# Editing a nanobody against a HicA family toxin

The target is a bacterial HicA family toxin from a type II toxin-antitoxin system.

Target sequence: MKRRDLERHLRSSNCEKKREGAKHTQWTAPEGATTSVPRHAEIGPGLVRKICRDLGIEPPANVA

Starting nanobody, numbered sequentially along the chain: QVQLQESGGGLVQPGGSLRLSCAASGLTSSDHNWSWYRQAPGKERELVATTFARLKRDQYADSVKGRFTISRDNAKNTVSLQMNSLKPEDTAVYYCNLFIPYDDGTEKYWGQGTQVTVSS

Computed backbone of the complex, before any changes:
């Protein structure tokens, strides 16, 4: 999955970037849960599911 | 300019019901999403429920699952929160939130809040 598409999904799920790092971006959910997204162009489906689970949101339909 | 107007708050006995509504004016995006938040005195604001433009499932806080139902009416640009089986712990100011995601950020709007008091 392209990172750009994952990040669009996170914003559409009420999540926000909290901090931009050199290799990872930290994201947060409204309830305070956090996760890290690698700055790679592509993110593997297993990692996408973990990121969504960490934030308490549904994964994208093409990864579920 | 988007403006939100909440209504439907009030005083109710434990076990009772209320229906909150929020209407948006000036809204031009179809990719808008709605949340209800609440804040009790001396506590941090907490998410209550979210309904999404593009996701099928609504989201609820565990403390309200099965008792509260969020719904939206896109023709009227409104969101509602049906609150059943109310408890004293639900006493709070309830805030309507509208959020619009973009590629480079999220635009957010807030109502002024409506008081819900659950007291015997």
């Amino acid at each position: 999955m392209k990172r750009r598409d994952l990040e669009r999904h996170l914003r559409s799920s009420n999540c926000e970037k909290k901090r931009e790092g050199a290799k990872h971006t930290q994201w947060t959910a409204p309830e305070g849960a956090t996760t890290s997204v690698p700055r790679h162009a592509e993110i593997g489906p297993g990692l996408v599911r973990k990121i969504c689970r960490d934030l308490g949101i549904e994964p994208p339909a093409n990864v579920a | 300019q988007v403006q939100l107007q909440e209504s439907g708050g009030g005083l109710v006995q434990p076990g009772g019901s209320l229906r909150l509504s929020c209407a948006a004016s000036g809204l031009t995006s179809s990719d808008h999403n709605w949340s209800w938040y609440r804040q009790a005195p001396g506590k941090e604001r907490e998410l209550v429920a979210t309904t999404f433009a593009r996701l099928k499932r609504d989201q609820y806080a565990d403390s309200v699952k099965g008792r509260f139902t969020i719904s939206r009416d896109n023709a009227k640009n409104t969101v509602s929160l049906q609150m059943n089986s109310l408890k004293p712990e639900d006493t709070a100011v309830y805030y309507c939130n509208l959020f619009i995601p973009y590629d480079d950020g999220t635009e957010k709007y807030w109502g002024q809040g409506t008081q819900v008091t659950v007291s015997s």

Every structure and binding outcome here is a model's prediction, not a measurement.

## S35Q/P101H/G105D

Q: Could S35Q/P101H/G105D boost the binder's affinity for the target?

A: No, predicted binding falls. The edits put larger polar side chains into CDR1 and CDR3. Neither this variant nor the start docks reliably, so contacts cannot explain the drop. The start remains the working design.

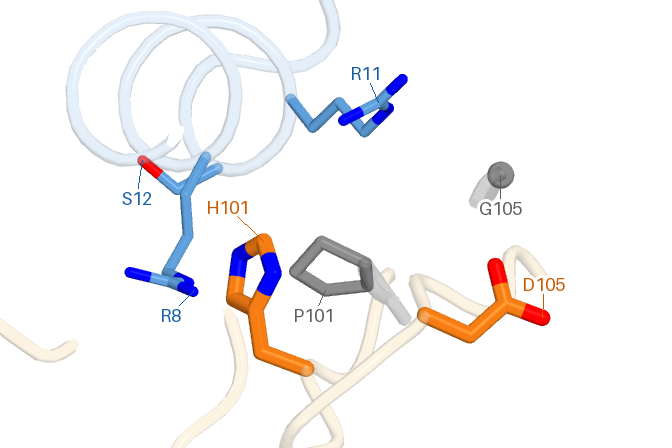
Binder edits P101H and G105D with target R8, R11 and S12, showing old side chains in gray, new ones in orange and target residues in blue. Dashes in these pictures mark polar contacts in a single prediction; some don't hold up in repeat predictions, and the text doesn't count them.

## P101W/Y102M/K108L

Q: Is P101W/Y102M/K108L a stronger binder than the working design?

A: No, it is predicted to be weaker. CDR3 becomes greasier and loses a positive charge, but the binder's placement stays uncertain. The edits are dropped.

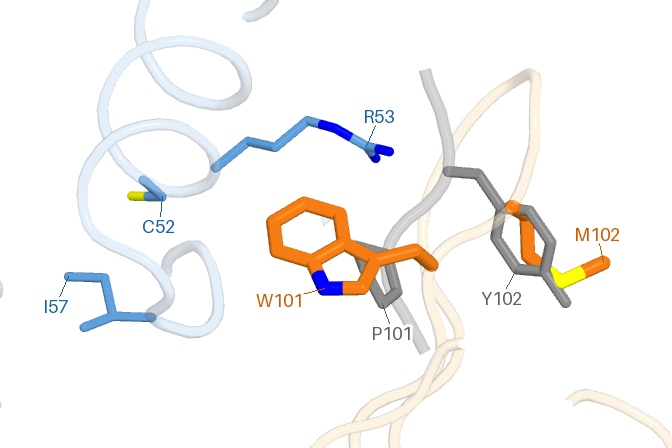
P101W and Y102M with target C52, R53 and I57, the old binder overlaid on the new pose.

## F52P/L55I/G105P

Q: Does F52P/L55I/G105P leave binding intact?

A: No, it impairs modelled binding and is set aside. Prolines restrict the backbone in CDR2 and CDR3, and isoleucine moves a branch closer to it. Without a dependable pose, the cause remains open.

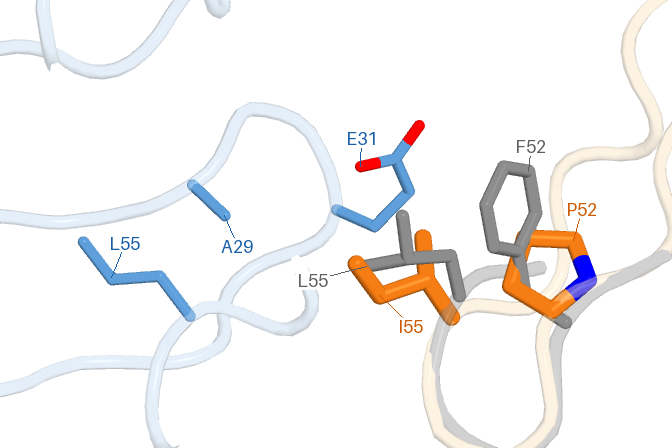
L55I and F52P with target A29, E31 and L55, the old binder overlaid on the new pose.

## F99W/P101I/K108T

Q: If F99W/P101I/K108T were made, would it lose grip on the target?

A: Yes, its grip is expected to loosen. CDR3 gains a larger ring and trades proline and lysine for branched residues, yet finds no clear docking site. The start stays.

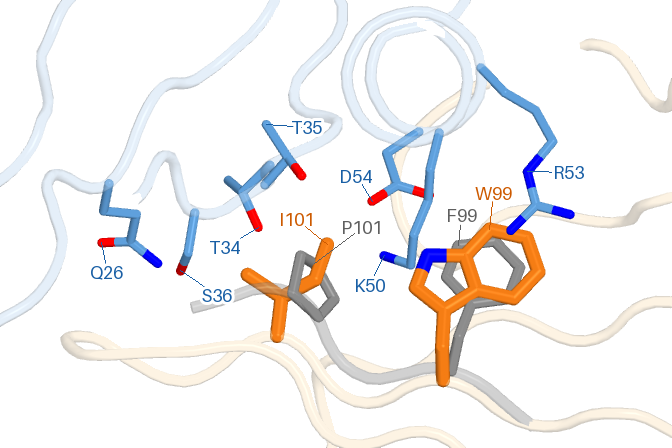
F99W and P101I with target Q26, T34, T35, S36, K50, R53 and D54, the old binder overlaid on the new pose.

## F52W

Q: Any binding penalty from F52W?

A: Yes, a predicted penalty, so F52 stays. The edit enlarges an aromatic side chain in CDR2, but neither version has trustworthy contacts to compare.

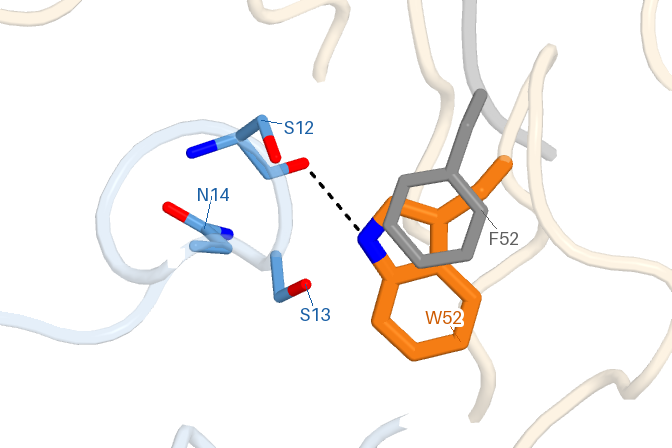
F52W with target S12, S13 and N14.

## T50P/F99L/Y102D

Q: Will T50P/F99L/Y102D let the binder engage the target more strongly?

A: No, less strongly in the model. CDR2 gains a proline, while CDR3 loses two rings and acquires an acid. Docking remains unresolved, and none of these edits is kept.

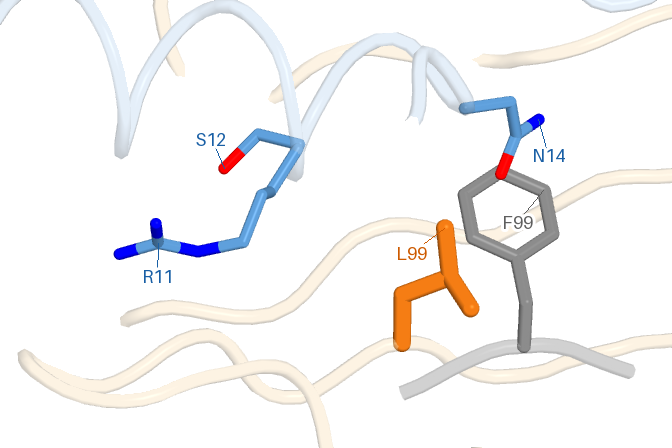
F99L with target R11, S12 and N14.

## R57I

Q: Could R57I raise affinity?

A: No, it reduces predicted binding and is rejected. A positive CDR2 side chain becomes hydrophobic and unable to form salt bridges, though the uncertain poses cannot show whether that is why.

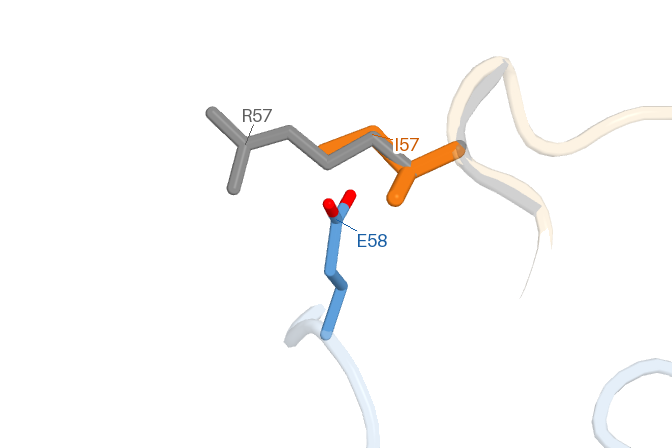
R57I with target E58.

## S30D

Q: Does S30D make a stronger binder than the working design?

A: No, the two are predicted to be about equivalent. The new CDR1 aspartate finds no lasting partner on the target, which may be why its charge adds little. S30 stays.

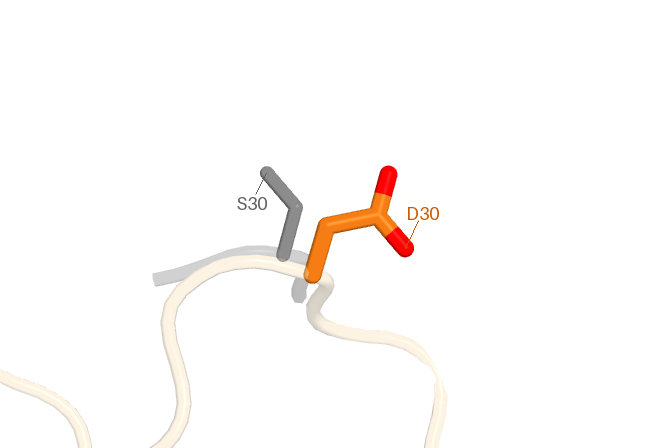
S30D, with no target residue near enough to draw.

## S35I

Q: Does binding survive S35I?

A: Yes, and predicted binding improves. With serine at this CDR1 position the binder had no reliable placement; now I35 rests against target N14. A branched hydrocarbon offers more packing surface than a small hydroxyl, which plausibly helps seat the binder. S35I enters the working design.

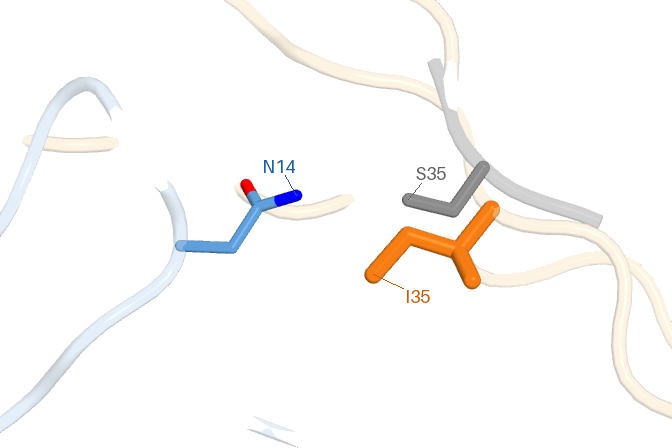
S35I with target N14.

## G105N

Q: Would adding G105N cost the binder its grip?

A: Yes, the predicted grip loosens sharply. G105 in CDR3 only grazed target R11, yet with asparagine the model can no longer place the binder with confidence. In this version of the loop, glycine's backbone freedom may matter more than its contact. The edit is not kept.

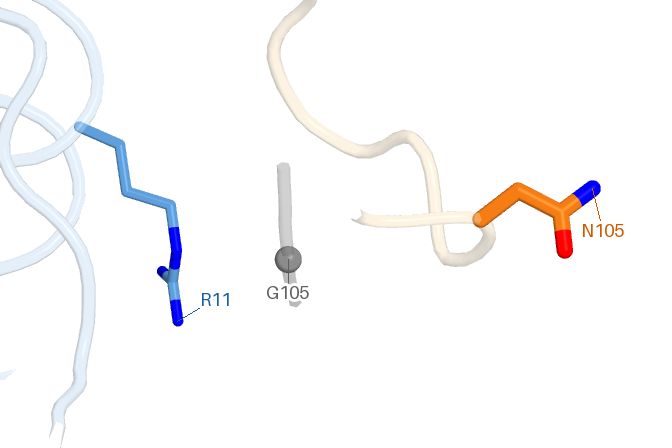
G105N with target R11, the variant overlaid on the earlier design's pose.

## P101V

Q: Is there a binding penalty for P101V?

A: None; the model predicts a bonus. Valine lies against target R11 and S12, just as proline did. The gains are nearby in CDR3: binder F99 meets target E16, and the backbone of binder Y102 hydrogen-bonds to target R11. Releasing proline's constraint while keeping a compact nonpolar side chain may let the loop settle. P101V is carried forward.

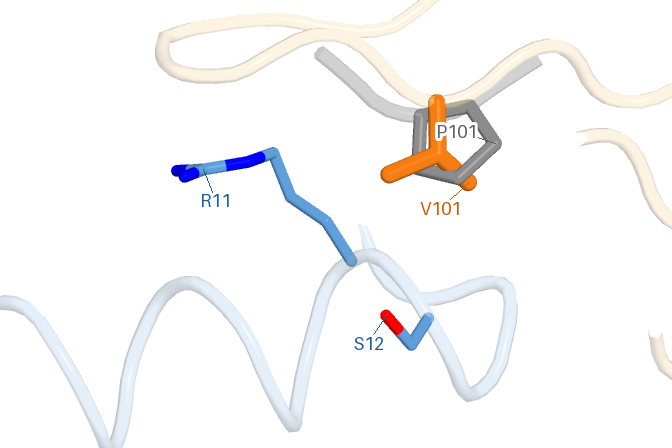
P101V with target R11 and S12.

## D58N

Q: Will D58N strengthen engagement with the target?

A: No, computed engagement weakens. This CDR2 edit removes a negative charge with little change in shape. Neither residue holds a consistent target contact, so the interface does not explain the loss. D58 stays.

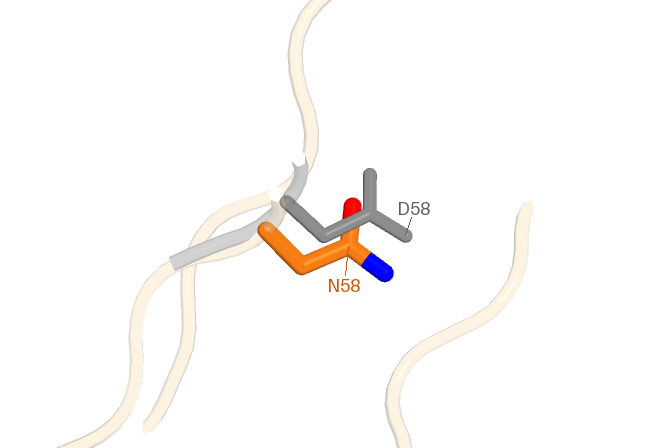
D58N, with no target residue within drawing range.

## F52L/G105N/T106N

Q: Could F52L/G105N/T106N boost affinity?

A: Yes, predicted binding rises greatly, and all three edits join the working design. In CDR2, F52 leaned on target S13, whereas L52 only brushes target S12, S13 and N14. Its neighbours gain: binder T50 hydrogen-bonds to target N14, R54 meets target S12, and L55 meets target H9. Perhaps the smaller leucine lets the loop approach the target's helix.

In CDR3, N105 grazes target R11 as glycine did. N106 keeps threonine's hydrogen bond to target E16 but gives up its packing against target R11, and the backbones of binder Y102 and D103 lose their hydrogen bonds to that arginine. No single edit can claim the gain. G105N did badly alone, before P101V, so its effect may depend on its neighbours, or the other edits may outweigh it.

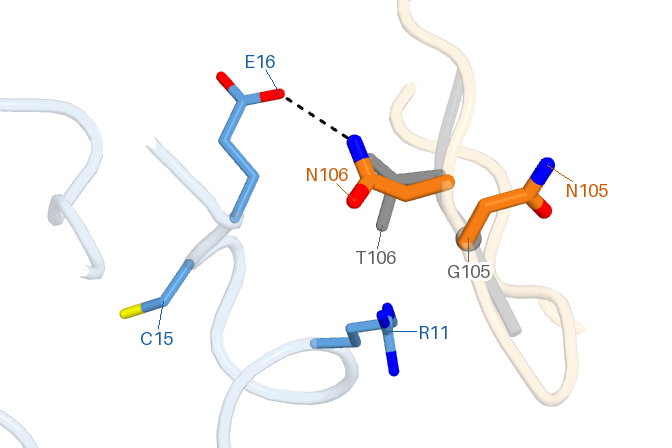
T106N and G105N with target R11, C15 and E16.

## N105Y

Q: Is the N105Y variant stronger than the working design?

A: No, it is predicted to be far weaker. Tyrosine, like asparagine, only skims target R11, so its ring buys no new packing. The contacts leave the size of the loss unexplained, though this CDR3 position may be sensitive through loop shape. N105 stays.

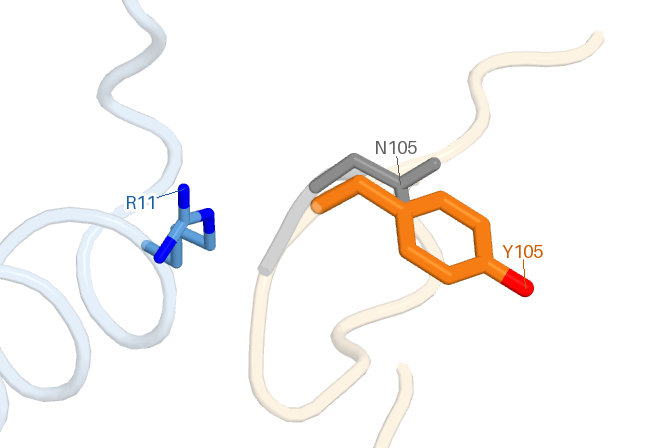
N105Y with target R11.

## D103W

Q: Does D103W leave binding unharmed?

A: No, it badly impairs predicted binding. D103 in CDR3 forms a salt bridge with target R8; tryptophan gives that up for a glancing contact with target R11. This arginine-rich helix appears to reward negative charge here more than aromatic bulk. D103 is retained.

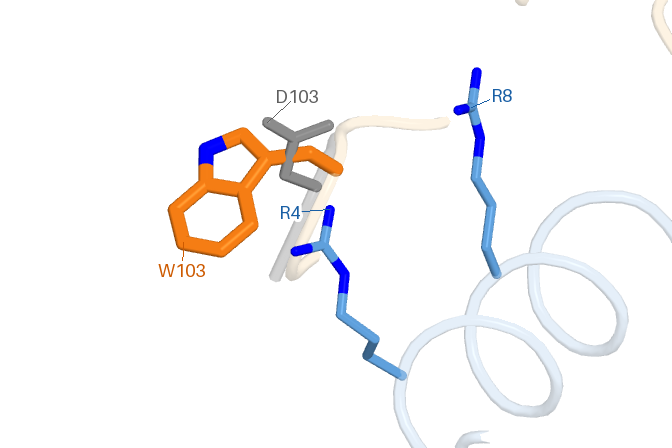
D103W with target R4 and R8.

## L52N/Y102F/N105D

Q: If L52N/Y102F/N105D were made, would its hold on the target slip?

A: Yes, its modelled hold loosens greatly. N52 still brushes target S12 and S13 but no longer N14, while F102 and D105 skim target R11 like their predecessors. Binder L55 loses its packing against target H9 and S12. Binder I35 newly reaches target P30, and binder R54 is no longer close to the like charge of target R8, but these apparently do not compensate. CDR2 pulling away from the helix could explain the loss, though no one edit can be blamed. All are dropped.

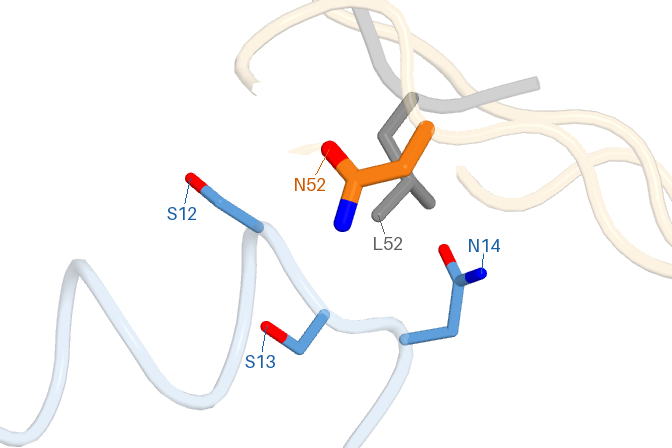
L52N with target S12, S13 and N14.

## L52Y/R54G/L55R

Q: Any cost to binding from L52Y/R54G/L55R?

A: Yes, a predicted cost. Y52 makes the same light contacts as leucine. Glycine removes the possible repulsion between binder R54 and target R8, but also the packing against target R8 and S12. R55 holds no stable contact where leucine covered target H9, S12 and S13.

Binder K56 gains a hydrogen bond to target S13, but binder T50 loses its bond to target N14 and binder R57 its salt bridge to target E58. Together, the edits seem to undo CDR2's fit, and they are not kept.

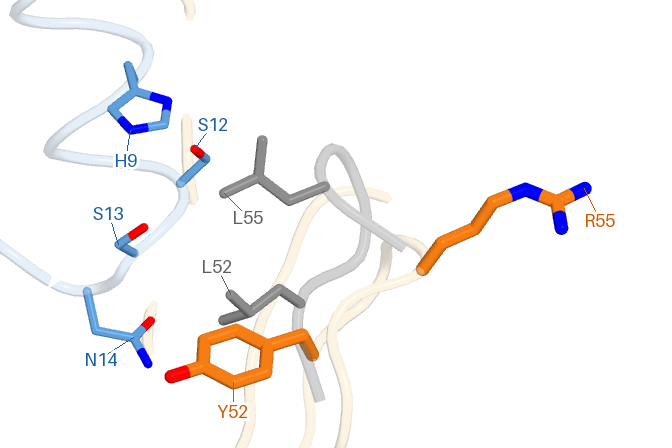
L52Y and L55R with target H9, S12, S13 and N14.

## The resulting design

The best design carries S35I/F52L/P101V/G105N/T106N. It is predicted to bind far better than the start, with a confidently modelled interface.

Its sequence: QVQLQESGGGLVQPGGSLRLSCAASGLTSSDHNWIWYRQAPGKERELVATTLARLKRDQYADSVKGRFTISRDNAKNTVSLQMNSLKPEDTAVYYCNLFIVYDDNNEKYWGQGTQVTVSS

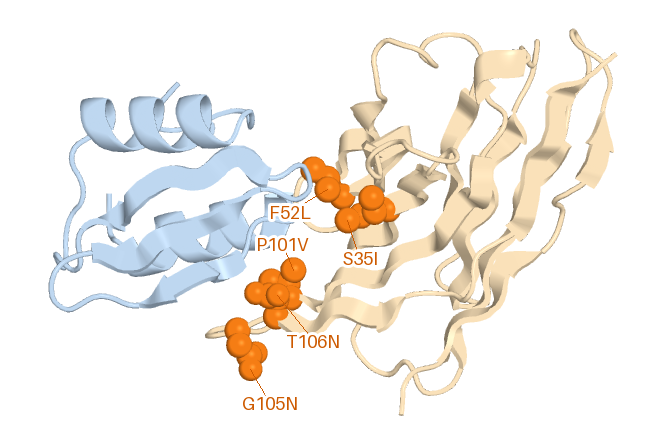
The whole final complex, with the target pale blue, the binder pale orange and side chains that differ from the start as orange spheres.

## What this target wants from a binder

The predictions favor covering the target's helix around R8 to S13 and the stretch through E16, with complementary charges at the edges. Binder D31 and D103 supply acids for target R8, while binder K108 pairs with target E16 and binder R57 with target E58. Of these, D103 has the clearest support from a single edit.

Between the charges, the models favor nonpolar packing: binder I35 on target N14, V101 on target R11, F99 across target R11 and N14 to E16, and L55 on target H9, S12 and S13. Framework L47 extends this to target P30 and E31. Small polar groups complete the fit, with binder N33 and T50 hydrogen-bonding to target N14, N106 to target E16, and the D104 backbone to target R11.

The predictions argue against large aromatics at binder positions 103 and 105, against neutralizing binder D58, and against CDR2 changes that sacrifice the packing of R54 and L55. They favor leucine at 52 and asparagine at 105 and 106 as a set, with no evidence that any of them helps alone.